The target is the mitochondrial inner membrane protease subunit from Tylenchoidea; the sequence shown may be one domain of it.

Target: MQKSKIFLRRAIHATGIFCTCTAFFDLIGCPMSISGISMLPTLIPGDVVWISKIFSKPATGDIFVFTAPPDPTKNHIKRIVALEGDTARTKQGGRVLVPKNHIWVVSDNAKCPTVLDSRAYGPVNCGLIVGKATCLIWPPSRWSILKDRRNDEKAQIL

Starting binder, the first parent: MEFIKNYSSSDLSPEEQKEIEDKIMDEFKSKGVELIESKAPKPNPNAIKKDSTYHSRKYKADGKIWTLEFWVDKNGNIGNLSFFAEELDQ

Folding the sequences together gives this model.
């Protein structure tokens, strides 16, 4: 009856591998496929980025994934251009002092007027954050680290 | 809205947060506040606060758009209340 012992040992091992893999993606980071045009030219539809769930305090120039304020069943990926204590402007010209525990995010795509970001929905609560986009891991021809470019996209700060 | 500029709380008790919310709503009623948006909670299990539900309400008052945010945990406690304005003019 050694077959039942071998099967049980393999089942325990497979369960252990599965639990370790699921814990890793839940706590450390995961890949994410890009499906929109809002981060062009930085991110192209079909790109896969690594989303780190371990990150330091959010900073301007960082790219973050968060629950989409207009539709909480979806995620947005945007660049931080303003932080708590900064003043930013909406599409209508309104001024917002970014509150504590919020980020002000803007799409990299300057050519699309229909993209939704903080200029439309306001500051994003940090509790909505899913993770930080740190590097582009697919396709191999575009492998790169997503660098902080503080002067690439600026919030309207007044 | 003279008594409220920007507000953010940590883990206040439900009674304390209710008291603050009531004061905010009393001030809004006295100024003829118009509710312009109220979003029902929609859980996202991938967000940092996956054990809590996010609530957001927007009001128009005093030439500003005000946003009230708060989180409700599994026990029904309200926490992390935030209140801030978008200034529409000037």
């Amino acid at each position: 009856m050694q077959k039942s012992k071998i099967f049980l040992r393999r089942a325990i091992h497979a369960t252990g591998i599965f639990c370790t893999c699921t814990a890793f993606f839940d706590l450390i980071g995961c890949p994410m496929s890009i499906s929109g045009i809002s981060m062009l030219p930085t991110l192209i539809p079909g790109d896969v980025v690594w989303i780190s769930k371990i990150f330091s305090k959010p900073a301007t120039g960082d790219i973050f994934v968060f629950t989409a304020p207009p539709d909480p069943t979806k995620n947005h990926i945007k660049r931080i251009v303003a932080l708590e204590g900064d003043t930013a402007r909406t599409k209508q010209g309104g001024r917002v002092l970014v509150p504590k525990n919020h980020i002000w995010v803007v799409s990299d795509n300057a050519k699309c007027p229909t993209v939704l970001d903080s200029r439309a929905y306001g500051p994003v609560n940090c509790g909505l954050i899913v993770g930080k986009a740190t590097c582009l891991i697919w396709p191999p021809s575009r492998w790169s680290i997503l660098k902080d470019r503080r002067n690439d996209e600026k919030a309207q700060i007044l | 809205m003279e008594f409220i500029k920007n507000y953010s709380s940590s883990d206040l008790s439900p009674e304390e947060q209710k008291e603050i919310e009531d004061k905010i709503m009393d001030e809004f009623k006295s100024k003829g506040v118009e509710l312009i948006e109220s979003k029902a909670p929609k859980p996202n299990p991938n967000a940092i606060k996956k054990d809590s539900t996010y609530h957001s309400r927007k009001y128009k008052a005093d030439g500003k758009i005000w946003t009230l945010e708060f989180w409700v945990d599994k026990n029904g406690n309200i926490g992390n209340l935030s209140f801030f304005a978008e200034e529409l003019d000037q």

Every structure and every binding outcome on this page is computed, scored in silico by a model's view of the interface, and none has been measured.

## Mutant 1: I48T, K58R, E69Y

Computed I48T, K58R and E69Y vs. the parent; negative for binding, by a plain margin. The parent stays as it is.

In the parent, loop residue I48 sits against the target's F55 and I129 and pairs backbone to backbone with I129. T48 has no steady target contact. On strand 4, E69 hydrogen-bonds to the target's H102 and N125; Y69 instead reaches the backbone of Y121. K58, on strand 3, is only marginally in contact, and so is R58. The binder also moves on the target: Y54 gains contacts with P69 and P72, while N44 loses its hydrogen bonds to T67 and N75. A likely reason is that threonine is smaller and more polar than isoleucine, a poor swap beside F55 and I129, though the three substitutions can't be separated.

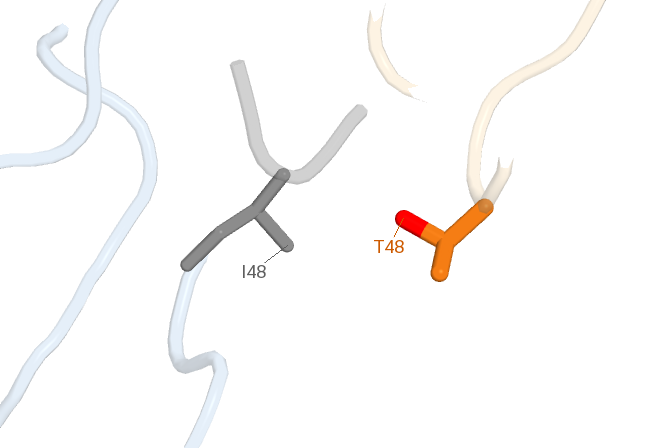
Close-up of I48T with the old binder laid onto the new pose, old side chain gray and new one orange; target residues would be blue, but none is close enough to be drawn. In every panel, a dashed line is a polar contact in that particular model; the text goes by what most predictions agree on, which may be fewer bonds.

## Mutant 2: K39W, E69Q, D89W

Carrying K39W, E69Q and D89W, the binder is probably a much weaker binder than the parent, which is kept.

K39, on strand 2, hydrogen-bonds through its side chain to the backbone of the target's P69. E69 holds H102 and N125, and D89, in the loop near the binder's C-terminus, lies at the edge of contact with R95. The model doesn't settle on a reliable placement for this mutant, so its new contacts can't be read. One plausible factor is charge: E69Q and D89W each remove a negative charge, and D89 is close to the target's positive R95.

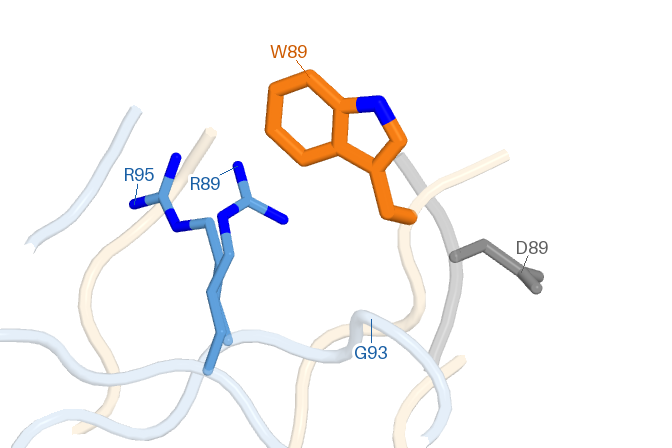
Close-up of D89W, with the target's R89, G93 and R95.

## Mutant 3: Y54V, W71L

With Y54V and W71L, the overall complex seems far more loosely bound in the prediction. The parent is unchanged.

These two aromatic residues are neighbors in space, Y54 on strand 3 and W71 on strand 4. Y54 lies against the target's N125 and L128; W71 covers N125, G127 and L128. Both replacements are nonpolar but smaller, and neither is aromatic. The predicted pose is too uncertain to show what V54 and L71 touch. The loss of broad aromatic surface over the L128 region probably matters, but the pair doesn't say which residue matters more.

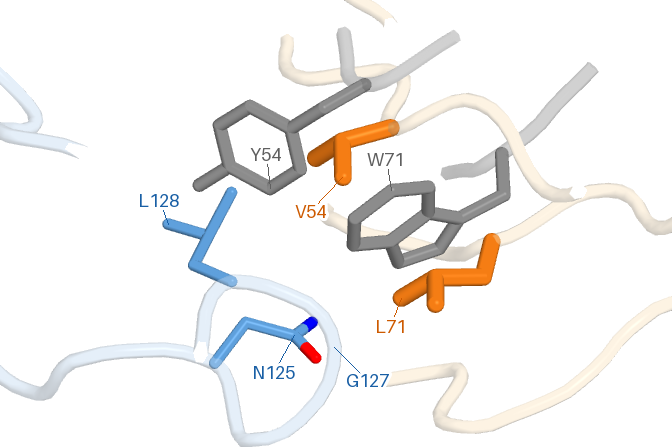
Close-up of W71L and Y54V, with the target's N125, G127 and L128.

## Mutant 4: A47F, E69L, E86D

If A47F, E69L and E86D are applied to the binder, predicted binding will go down sharply. The parent carries on unaltered.

A47 is a small loop residue grazing the target's T67 and the stretch from G127 to V130. E69 hydrogen-bonds to H102 and N125. E86, on strand 6, hydrogen-bonds to T90 and lies along T90, G94 and V96. With all three changed, no dependable pose emerges. E69L is the clearest chemical mismatch, since leucine can't replace the side-chain hydrogen bonds of a glutamate. E86D keeps the charge on a shorter side chain, and its own share of the loss is unknown.

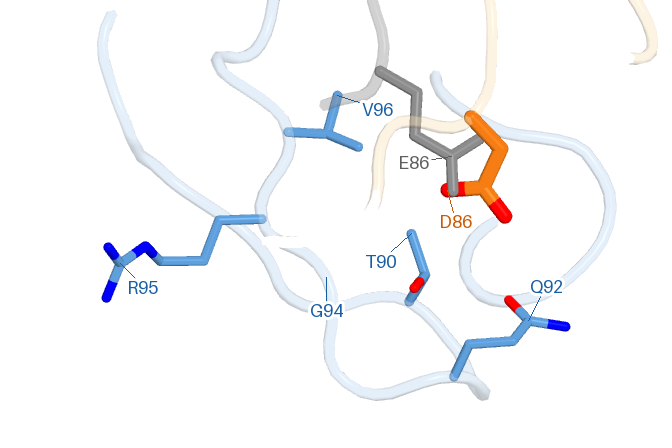
Close-up of E86D, with the target's T90, Q92, G94, R95 and V96.

## Mutant 5: P41T, N44D

Applied to this binder, P41T and N44D together are predicted to be beneficial for binding the target, by a plain margin. This mutant becomes the new parent.

P41, on strand 2, has no steady contact before the change; T41 sits against the target's P72. In the following loop, N44 hydrogen-bonds to T67 and N75. D44 keeps both partners, reaching T67 through its own backbone, and also lies against N75 and V130. Nearby, P43 now meets L128, N46 hydrogen-bonds to K53 and I48 touches G127, although N46 gives up V130. The fuller loop contact probably explains the gain. Which substitution brings it about isn't clear.

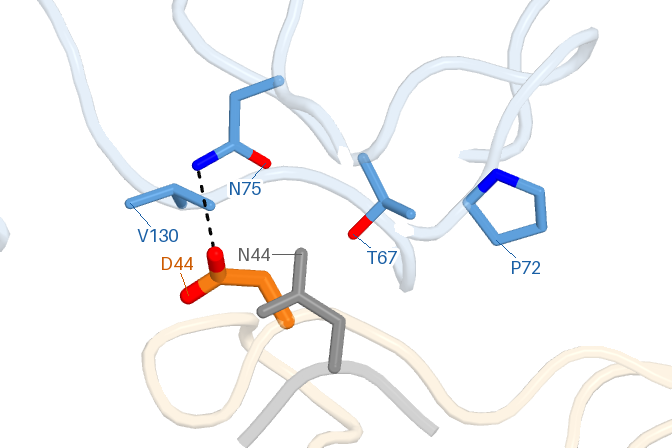
Close-up of N44D, with the target's T67, P72, N75 and V130.

## Mutant 6: A47F, Y54L, E86H

Here A47F, Y54L and E86H are examined on the new parent. Predicted binding to the target is strongly diminished by them, and the parent stays.

A47 now rests on the target's L128, whereas F47 turns to C30 and V130. L54 keeps the N125 and L128 contacts of Y54. H86 retains only V96, losing the hydrogen bond to T90 and the contact with G94. The loop suffers too: P43 leaves L128, and D44 loses its hydrogen bonds to T67 and N75. Phenylalanine is much bulkier than alanine, so it may well be F47 that disturbs the loop, with the loss at E86 adding to the damage.

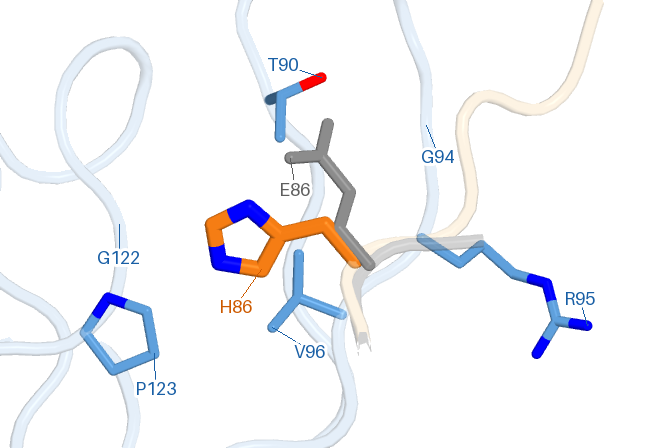
Close-up of E86H, with the target's T90, G94, R95, V96, G122 and P123.

## Mutant 7: A47H, E87Q

Computed A47H and E87Q vs. the parent; strongly negative for binding. Neither is carried forward.

H47 finds no steady partner where A47 had L128. On strand 6, E87 pairs with the target's R95 twice over, backbone to backbone and through a salt bridge. Q87 keeps the backbone pairing but, being uncharged, can't form the salt bridge. The binder also settles differently, and the loop again loses P43 on L128 and both hydrogen bonds of D44. The lost charge pair and the larger, polar residue at 47 are both likely contributors.

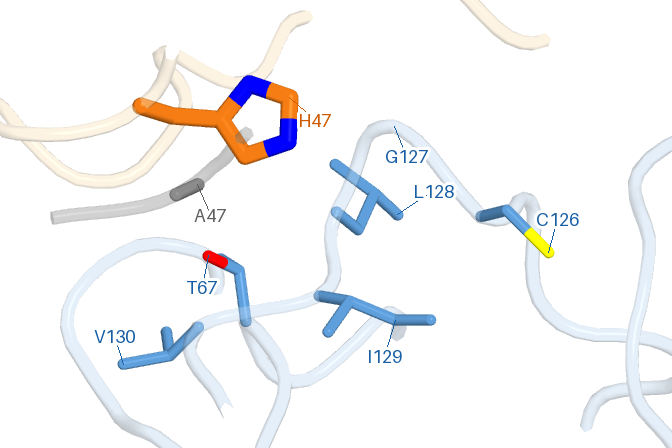
Close-up of A47H, with the target's T67 and the run from C126 to V130.

## Mutant 8: E21A, K39M, Y54E

Carrying E21A, K39M and Y54E, the binder is probably a stronger binder than the parent, by a plain margin. All three substitutions are kept, and this mutant is the new parent.

The contacts don't explain this one. E21, on helix 1, is away from the target before and after. K39 only brushes P69 and P70 in this parent, and M39 brushes P69. Y54 rests on N125 and L128, while E54 merely skims them. F84, on strand 6, even loses its contact with H102. What the result does suggest is that an aromatic residue isn't required at 54 in this setting.

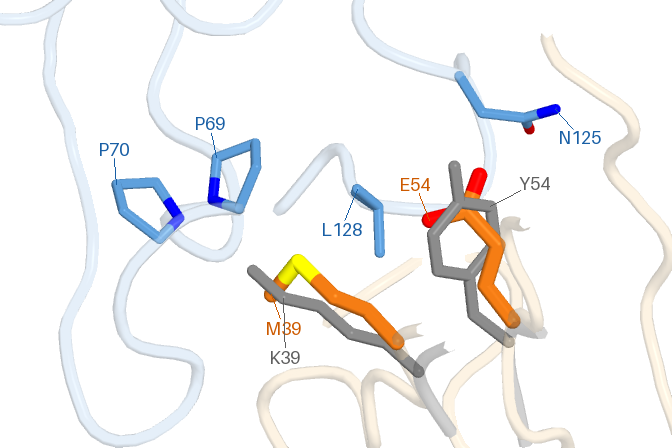
Close-up of Y54E and K39M, with the target's P69, P70, N125 and L128.

## Mutant 9: S13T, A47K, E69Q

With S13T, A47K and E69Q, the overall complex seems much more loosely bound in the model, and the parent is retained.

S13 is a loop residue without steady target contact, and T13 is the same. K47 leaves L128 for T73. E69 holds H102 by a hydrogen bond, but Q69 only skirts Y121. The binder slides to another position, where S9 hydrogen-bonds to N125 and W71 meets T67 and P72, while T41, P43 and D44 lose contacts with P72, L128 and T67. A long, charged lysine is probably a poor stand-in for alanine beside nonpolar L128.

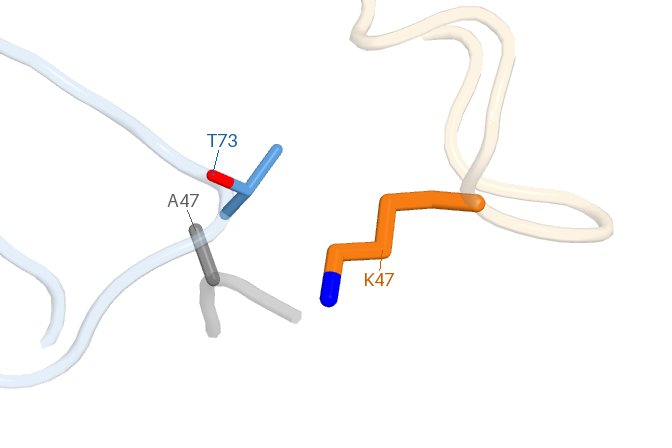
Close-up of A47K with the old binder laid onto the new pose, and the target's T73.

## Mutant 10: I48A, E69M

If I48A and E69M are applied to the binder, binding is expected to go down by a large margin. The parent remains.

I48 fills space against the target's G127 and I129 and pairs with the backbone of I129. A48 pairs with the backbone of P72 instead, in a clearly different pose. M69 gives up the hydrogen bond to H102 and lies loosely near Y121. Alanine offers much less nonpolar surface than isoleucine, and methionine has no charge to offer H102; either change, or both, could loosen the original placement.

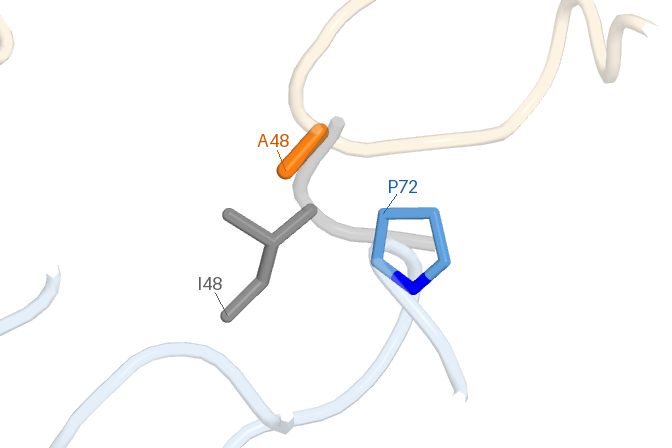
Close-up of I48A with the old binder laid onto the new pose, and the target's P72.

## Mutant 11: N46I, A85Q

Applied to this binder, N46I and A85Q are predicted to be highly detrimental to binding the target. The parent is kept.

N46 is in the loop, lightly touching the target's K53, I129 and V130. A85, on strand 6, makes slight contact with R95, V96 and L97. The mutant's pose is too uncertain to compare contacts. Glutamine is larger and more polar than alanine, so crowding along strand 6 is possible, but the effect of N46I can't be told apart from it.

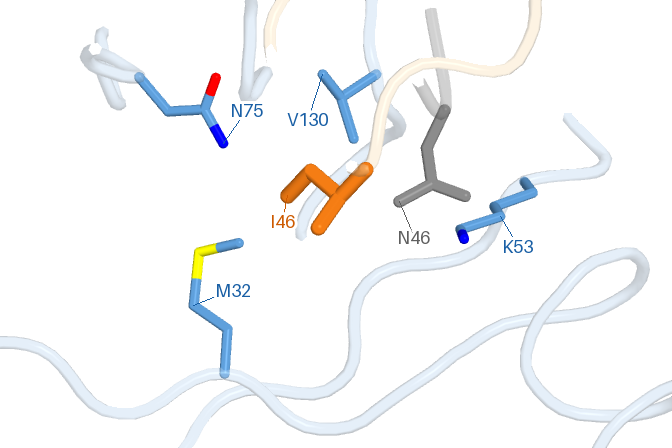
Close-up of N46I, with the target's M32, K53, N75 and V130.

## Mutant 12: A47V, E69P

Here A47V and E69P are examined. Predicted binding to the target is greatly diminished by them, so the parent stands.

A47 rests on L128, and E69 hydrogen-bonds to H102. No trustworthy pose comes out for the pair. Proline is the likelier culprit: it can't hydrogen-bond through its side chain, and it commonly disrupts strands such as the one carrying E69. Valine is only modestly larger than alanine, and its part is open.

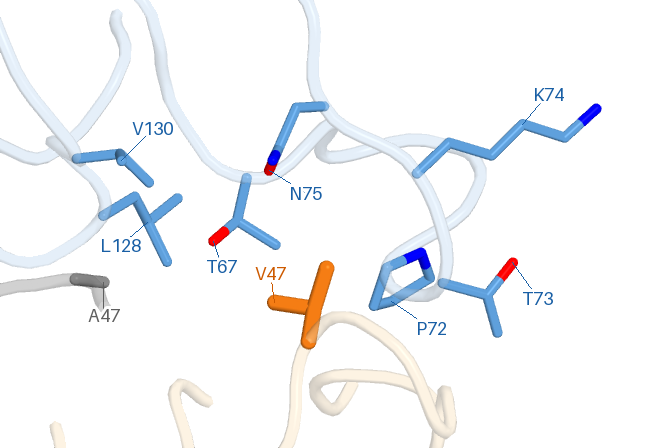
Close-up of A47V, laid onto the earlier design's pose, with the target's T67, P72, T73, K74, N75, L128 and V130.

## Mutant 13: D44E, E87S, D89L

Computed D44E, E87S and D89L vs. the parent; strongly negative for binding. The parent doesn't change.

D44 bonds to T67 through its backbone, hydrogen-bonds to N75 and lies against V130. E87 pairs with R95 backbone to backbone, and D89 has no steady contact. The mutant's placement is unresolved. E44 has the same charge as D44 but a longer side chain, which may not fit the same spot; E87S and D89L both strip negative charge from the end of the binder near R95.

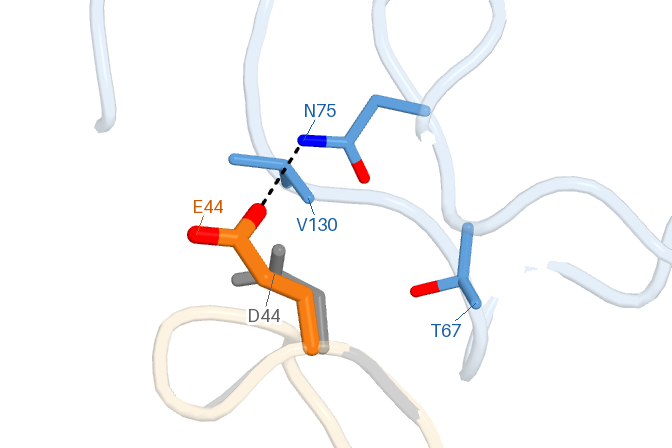
Close-up of D44E, with the target's T67, N75 and V130.

## Mutant 14: A47I, E54N, A85R

Carrying A47I, E54N and A85R, the binder is probably a far weaker binder than the parent, which is retained.

A47 sits on L128, E54 skims N125 and L128, and A85 lies lightly by R95, V96 and L97. Again the model gives no firm pose. A85R is the most obvious problem, as it brings a large positive side chain close to the target's own positive R95, where repulsion is likely.

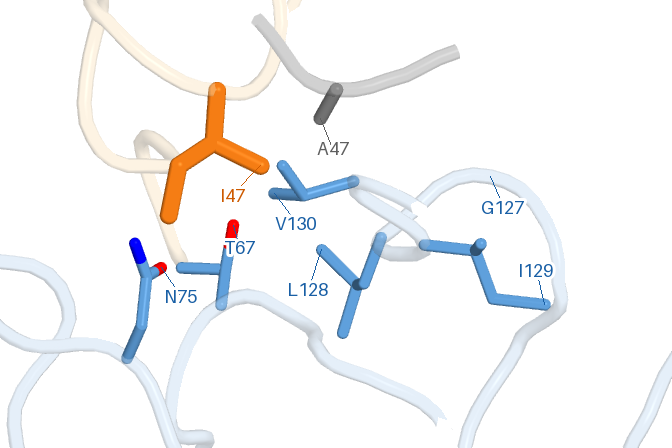
Close-up of A47I, laid onto the earlier design's pose, with the target's T67, N75 and the run from G127 to V130.

## Mutant 15: A47S, I48F

With A47S and I48F, the overall complex seems much more loosely bound, as modelled. The parent is unchanged.

S47 loses L128 and only brushes I129. F48 gives up G127 and I129, including the backbone pairing, for a faint contact with K53. Phenylalanine is nonpolar like isoleucine but larger, so its size probably keeps it from settling in the same place.

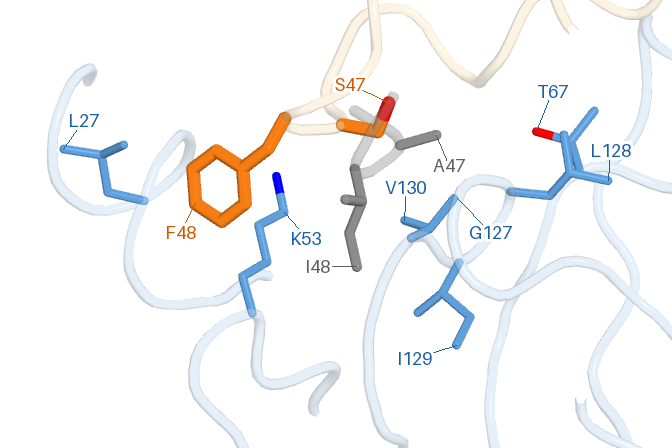
Close-up of I48F and A47S, with the target's L27, K53, T67 and the run from G127 to V130.

## Overall best

The best design is mutant 8, which carries P41T and N44D from mutant 5 plus E21A, K39M and Y54E. It is predicted to bind far better than the starting binder.

Final binder: MEFIKNYSSSDLSPEEQKEIADKIMDEFKSKGVELIESMATKPDPNAIKKDSTEHSRKYKADGKIWTLEFWVDKNGNIGNLSFFAEELDQ

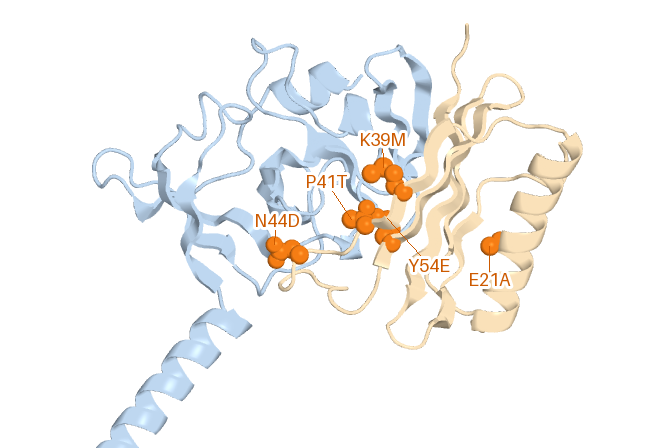
The whole final complex, target pale blue and binder pale orange, with the side chains that differ from the start as orange spheres.

## What this target wants from a binder

The predictions favor a close-fitting loop from 41 to 49. Position 48 wants isoleucine, facing G127 and I129; threonine, alanine and phenylalanine all come out worse there. Position 47 wants something small and nonpolar against L128: every replacement of A47 accompanies a large predicted loss. Position 44 favors aspartate, near T67, N75 and V130, with T41 beside P72.

On the strands, the predictions favor glutamate at 69 for H102 and at 86 for T90, with negative charge at 87 near R95. W71 covers N125, G127 and L128 and is best left aromatic, though it is only tested alongside Y54V. Position 54 is more permissive, since glutamate is accepted there.

What to avoid is bulk or charge at 47, loss of the acid at 69, and larger residues at 85, above all a positive one facing R95. Nearly all of this rests on substitutions made together, so each single-residue lesson is a lead to test alone.